# Shaping a nanobody for Inhibitor of cysteine peptidase

How does a binder cover aromatic rings and exposed backbone while also accommodating the charged side chains beside them? That is the problem posed by this site on Inhibitor of cysteine peptidase from Armatimonas, possibly represented here by a single domain. Rings favor nonpolar company, whereas polar groups need new partners when they lose their water.

Target sequence: MQNKPRVITEADQGKEIKLRLGETFTIQLAANPTTGYSWYLLTGPAPWTPVSRKYVTDPHKPNLTGVGGKETFTFKAESVGGGFLRLLYLRGFEEKINTDKAFQVRIVVQK

Starting nanobody: QVQLQESGGGLVQAGGSLRLSCAGSGRLSDSYAVAWFRQAPGKEREFVSSIDWSSGGTVYRDSVKGRFTIARDNAANAVYLQMNSLKPEDTAVYYCAARSVFTNRIYWGQGTQVTVSS

Computed backbone of the complex, before any changes:
Amino acid sequence: MQNKPRVITEADQGKEIKLRLGETFTIQLAANPTTGYSWYLLTGPAPWTPVSRKYVTDPHKPNLTGVGGKETFTFKAESVGGGFLRLLYLRGFEEKINTDKAFQVRIVVQK
Amino acid sequence: QVQLQESGGGLVQAGGSLRLSCAGSGRLSDSYAVAWFRQAPGKEREFVSSIDWSSGGTVYRDSVKGRFTIARDNAANAVYLQMNSLKPEDTAVYYCAARSVFTNRIYWGQGTQVTVSS
Repeated sequence: MQNKPRVITEADQGKEIKLRLGETFTIQLAANPTTGYSWYLLTGPAPWTPVSRKYVTDPHKPNLTGVGGKETFTFKAESVGGGFLRLLYLRGFEEKINTDKAFQVRIVVQK
Repeated sequence: QVQLQESGGGLVQAGGSLRLSCAGSGRLSDSYAVAWFRQAPGKEREFVSSIDWSSGGTVYRDSVKGRFTIARDNAANAVYLQMNSLKPEDTAVYYCAARSVFTNRIYWGQGTQVTVSS
């Protein structure tokens, strides 16, 4: 509820997410790093700060549903305000302009 | 901010092996990935291999698959490129590059020369 870290996923695509000042939150997005693609955070002035990036293999095992994993970005809401948090799914050193895979939410930080 | 230093280049006969090292002055774990590029005289710099720091996922240029192996070492804060079955076509200056999660910048090393003689 309000005491748990907010977890944002693909299901939240395009939504507005309201957070309190000081809240830590995560964005978890499906990824397959063996393809060389990863989620690339678009940076700029924002009321949140990235804290870490981590790839977590799905729990339990190499079955069909457990073969993939999630890229998890952790953020802290550090000032009051709003803005778009955007990520693109790109190869790490080849920034293709025309990727169709993107993630975006609007984050609003309130007292 | 990350500063990168390559080492391990040199002169080797075709069919031989070399191991390149890339050491970081800043934490390489703050990178999306670390990569090797190479540039031969009169040619454009080209991608060789990369490794995602968190997952360990690797990518290779087709012409080096099966011959080159990229690896990371978190404790040593370093990335390695093991190059086997070297060919004269592999002759180039090899560069290490890291893309920072926090700055979005790509930081480049100064390069190390690899020369493969026939």

All structures and outcomes here come from computation, and none from experiment. Numbering runs sequentially along each chain, without an antibody numbering scheme. Each round makes one mutation in the parent, the best nanobody so far, and is judged against it.

## Round 1: S to D at position 54

What does an acid do at this CDR2 position? Predicted binding is weaker, and the parent stays. The nanobody's S54 lies against target K54 and hydrogen-bonds to the backbone of target Y55. The mutant cannot be placed reliably. An acid near lysine looks attractive, but may not reproduce serine's backbone bond.

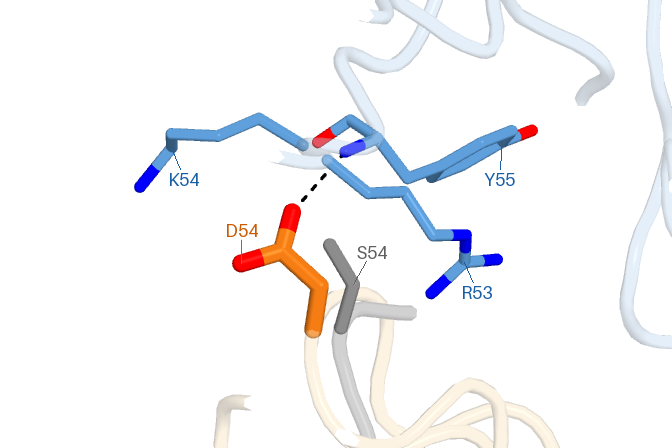
S to D at position 54 near target R53, K54 and Y55, with the old side chain gray, the new one orange and the target blue. In every panel, a dashed line is a polar contact in that particular model; only those that persist from model to model count as bonds in the text.

## Round 2: S to R at position 50

How does a long, positive side chain fare in CDR2? The mutation is predicted to be damaging and is dropped. Serine only grazes target F93, and arginine yields no dependable model of the complex. There may be too little room for it beside the ring.

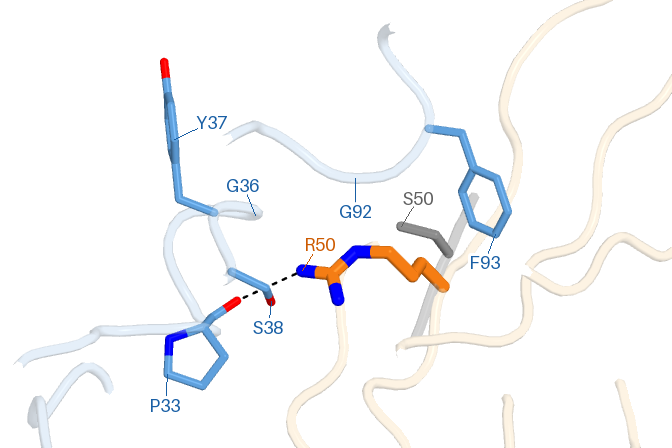
S to R at position 50, with target G36, S38 and F93.

## Round 3: R to G at position 99

What follows from removing this CDR3 side chain? The change is expected to reduce affinity, so arginine stays. It rests against target Y40 and F93, and hydrogen-bonds to Y40 and the backbone of target G92. The glycine mutant has no trustworthy placement, plausibly because it gives up both nonpolar surface and hydrogen-bond donors.

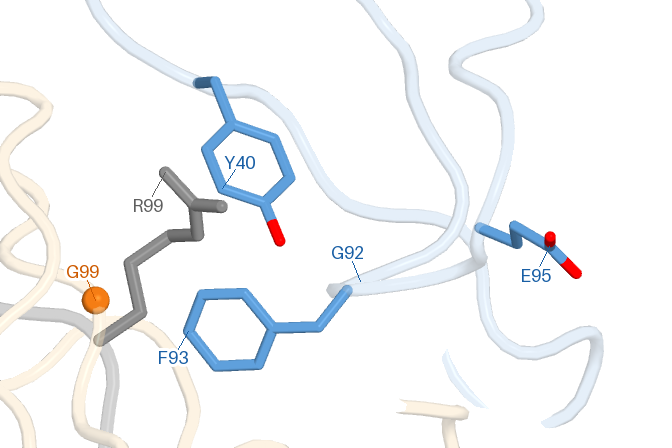
R to G at position 99, with target Y40, G92 and F93.

## Round 4: A to I at position 98

What about a branched hydrocarbon at the start of CDR3? The predicted effect is negative, and alanine is kept. It has only a glancing contact with target F93. With isoleucine the binding arrangement is uncertain; the added bulk may disturb the base of the loop.

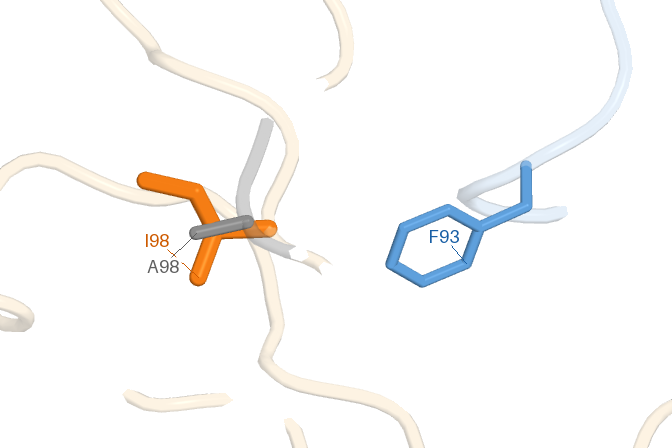
A to I at position 98, beside target F93.

## Round 5: S to T at position 55

Does one extra methyl group matter in CDR2? This mutant is predicted to bind more weakly and is set aside. Serine nestles against target P33 and Y55, while threonine leaves the complex poorly defined. The loop may need serine's particular size and polarity here.

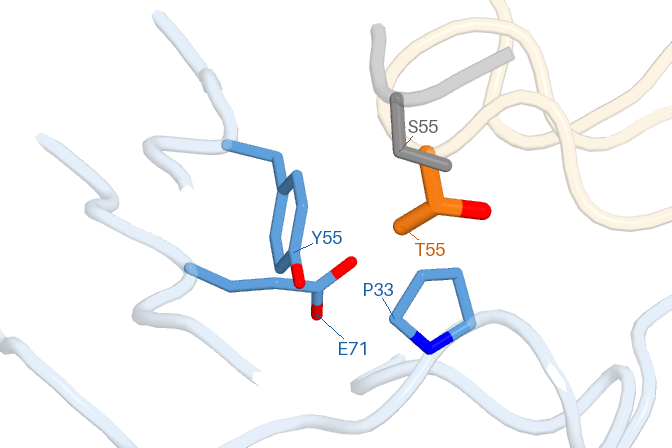
S to T at position 55, with target P33, Y55 and E71.

## Round 6: N to D at position 104

What happens when a CDR3 amide becomes an acid? Predicted binding is weaker, so the parent is unchanged. Asparagine brushes target Y40, L41 and T43, and aspartate produces no credible complex. Such light contacts do not readily explain the result.

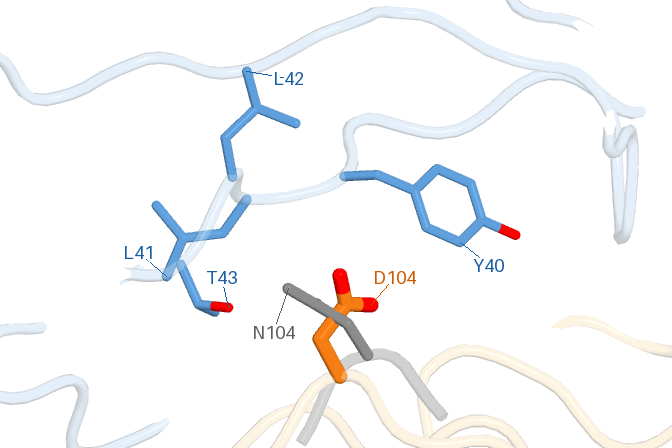
N to D at position 104, with target Y40, L41 and T43.

## Round 7: A to W at position 35

How does a large ring fare in CDR1? It is predicted to be damaging and is not retained. Alanine already meets target F93, and the tryptophan mutant finds no reliable fit. The larger side chain probably takes space that the target's ring needs.

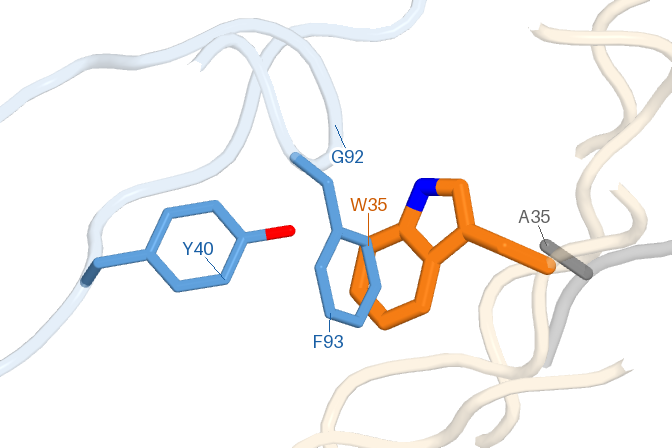
A to W at position 35, with target Y40, G92 and F93.

## Round 8: S to D at position 55

What does a negative charge do at this CDR2 position? It is expected to reduce affinity, and serine remains. Its contacts with target P33 and Y55 give way to an uncertain placement. Together with threonine, this suggests a spot that accepts little extra bulk, charged or neutral.

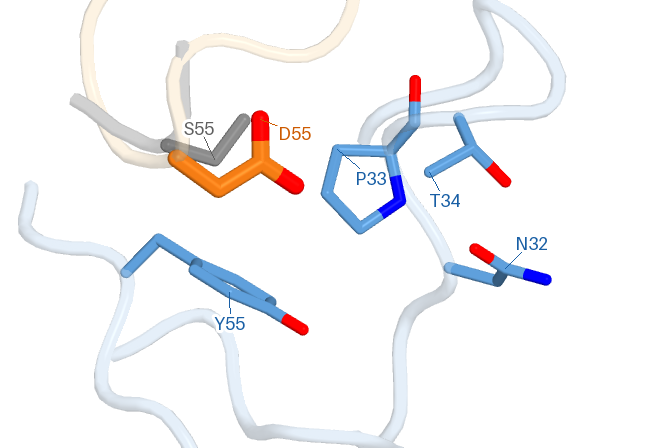
S to D at position 55, with the variant laid onto the earlier design's pose near target P33, T34 and Y55.

## Round 9: Y to H at position 32

What comes of a smaller, more polar ring in CDR1? Predicted binding is much stronger, and this mutant becomes the parent. Tyrosine lies against target Y40, R53 and F73 and hydrogen-bonds to the backbone of target L41. Histidine keeps the Y40 and R53 contacts, loses the other two, and hydrogen-bonds to target S38 and R53.

Elsewhere, the nanobody's D52 is no longer close to the like charge of target E71. Both the new bonds and reduced repulsion may contribute, since histidine's compact ring can donate and accept hydrogen bonds and may let the nanobody settle differently.

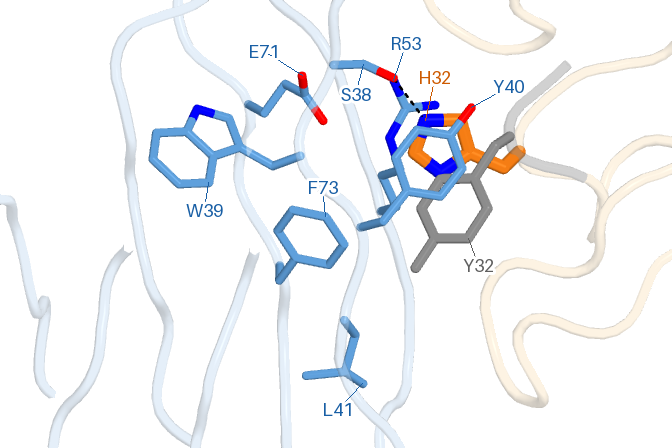
Y to H at position 32, with target S38, Y40, L41, R53, E71 and F73.

## Round 10: D to F at position 52

What if a CDR2 acid becomes aromatic? The predicted effect is strongly negative, so aspartate stays. It forms a salt bridge with target R53, which phenylalanine cannot make, and the mutant has no convincing placement. Lost charge pairing and added bulk could both be responsible.

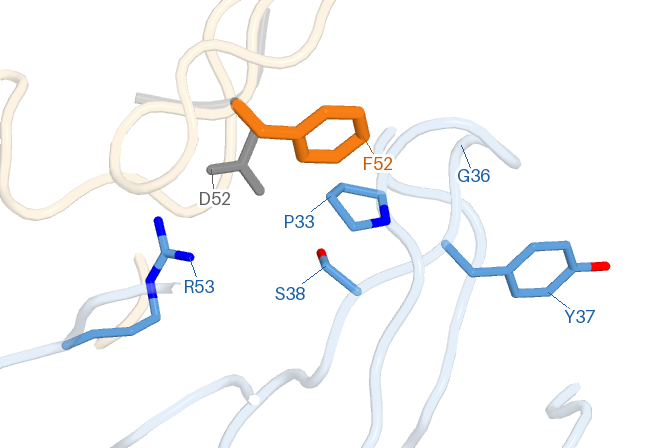
D to F at position 52, with target P33, S38 and R53.

## Round 11: A to M at position 35

How does a flexible side chain compare with alanine here? The mutant is predicted to bind far more weakly and is discarded. Methionine still contacts target F93, but the nanobody shifts. Its H32 loses the hydrogen bonds to target S38 and R53 and the contact with target Y40. As with tryptophan, extra volume seems to prevent proper seating.

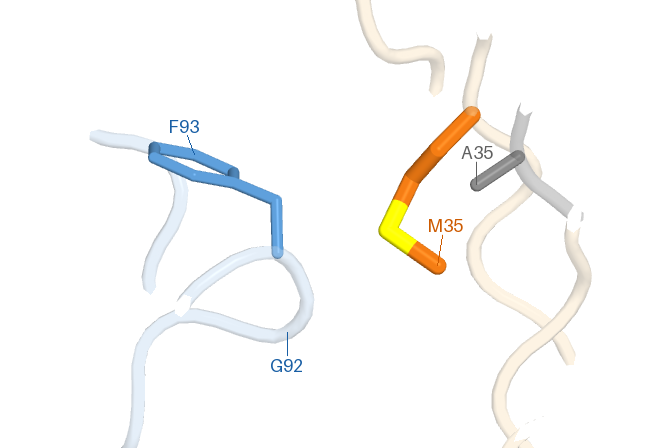
A to M at position 35, with target G92 and F93.

## Round 12: S to I at position 54

What does a nonpolar side chain do in this part of CDR2? It is expected to reduce affinity sharply, and serine is kept. Serine touches target K54 and bonds to the backbone of target Y55, whereas the isoleucine complex is unresolved. Isoleucine is bulkier and has no hydroxyl to offer that backbone.

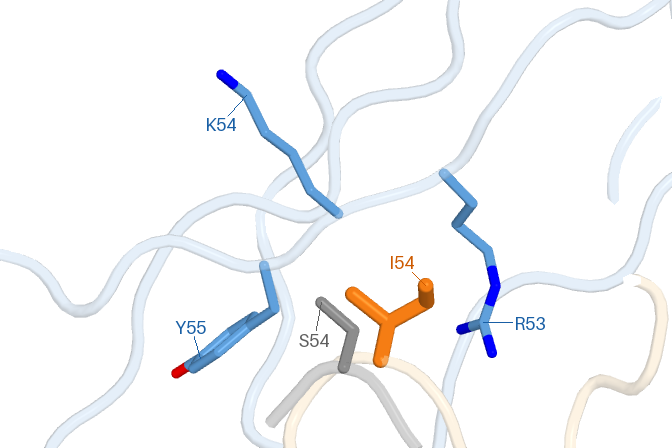
S to I at position 54, with target R53, K54 and Y55.

## Round 13: S to D at position 54

How does aspartate fare now that the parent carries H32? Predicted binding is far weaker, so the parent stands. Serine's contacts with target K54 and Y55 again give way to an unreliable model. Both replacements suggest a need for a small, neutral hydrogen-bonding group.

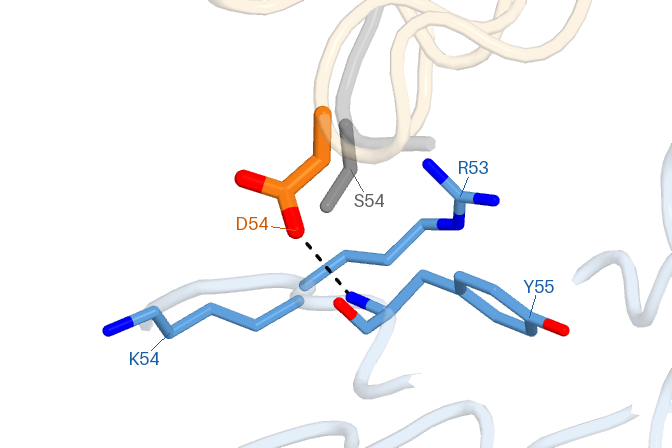
S to D at position 54, shown with target R53, K54 and Y55.

## Round 14: F to W at position 102

What follows from enlarging a CDR3 ring? The predicted effect is negative, and phenylalanine remains. Tryptophan preserves its contacts with target P50, V51 and S52 and adds target L41. However, the nanobody's D52 moves back near target E71, and that repulsion may outweigh the added contact.

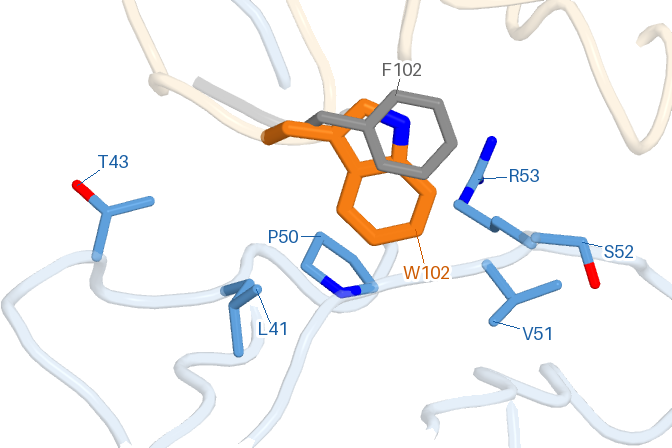
F to W at position 102, with target L41, P50, V51 and S52.

## Round 15: R to N at position 99

How does a short amide compare with arginine in CDR3? It is predicted to be severely damaging and is not adopted. In this parent, arginine lies against target Y40 and F93 without its earlier hydrogen bonds. Asparagine, like glycine, gives no dependable complex, suggesting that arginine's reach and flat, charged tip matter beside these rings.

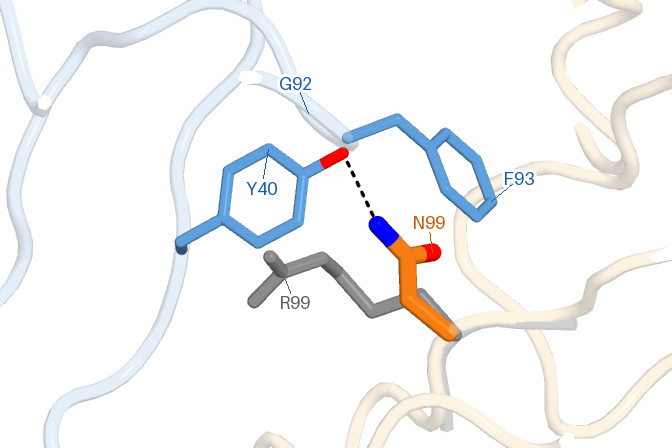
R to N at position 99, with target Y40, G92 and F93.

## Round 16: T to W at position 103

What does a large aromatic do at this CDR3 position? It is expected to enhance affinity, and the mutant becomes the parent. Threonine skims target T43, and tryptophan makes no persistent target contact, so the benefit appears indirect.

The nanobody's V101 gains contact with target Y40 and a backbone-to-backbone hydrogen bond with target L41, while the backbone of its D30 bonds to target R53. Meanwhile, H32 loses its bonds to target S38 and R53 and its Y40 contact. Tryptophan may reshape CDR3 so that V101 moves into the site.

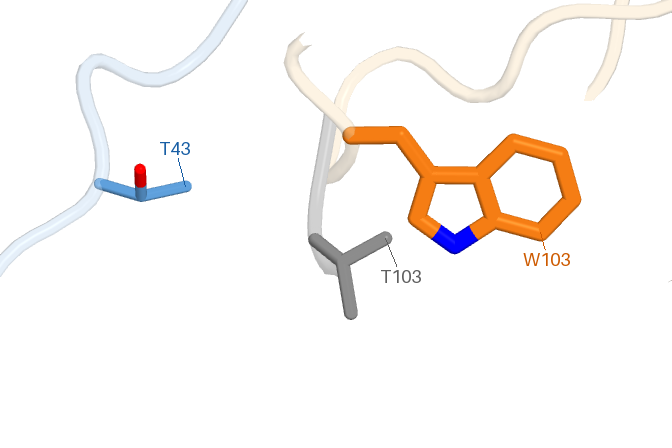
T to W at position 103, near target T43.

## The resulting nanobody

The best design carries Y to H at position 32 and T to W at position 103. It is predicted to bind far more tightly than the start, with moderate confidence in the modelled interface.

Final nanobody: QVQLQESGGGLVQAGGSLRLSCAGSGRLSDSHAVAWFRQAPGKEREFVSSIDWSSGGTVYRDSVKGRFTIARDNAANAVYLQMNSLKPEDTAVYYCAARSVFWNRIYWGQGTQVTVSS

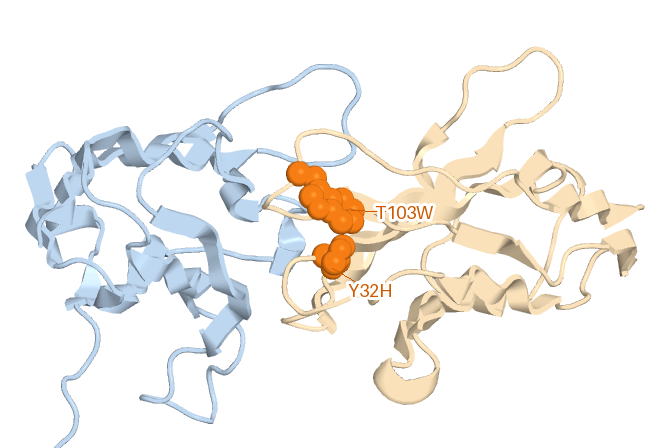
The whole final complex, with the target pale blue, the nanobody pale orange and the changed side chains as orange spheres.

## What this target wants

The predictions favor a close fit around target F93, supplied by the nanobody's A33, A35, framework F37, R99 and I106. Keep positions 35 and 98 small, and retain the long arginine at 99, which also reaches target Y40 and G92.

In CDR2, they favor an acid at 52 paired with target R53 and clear of target E71. Serine suits both 54, for the backbone of target Y55, and 55, against target P33 and Y55.

In CDR3, they favor nonpolar V101 against target W39, Y40, R53 and F73, with its backbone bonded to target L41, and F102 beside it reaching target P50. H32 and W103 each help when introduced, although neither holds a steady target contact in the final model.

The predictions argue against extra bulk at 35, 50, 54, 55, 98 or 102, against shortening 99, and against acids at 54, 55 or 104.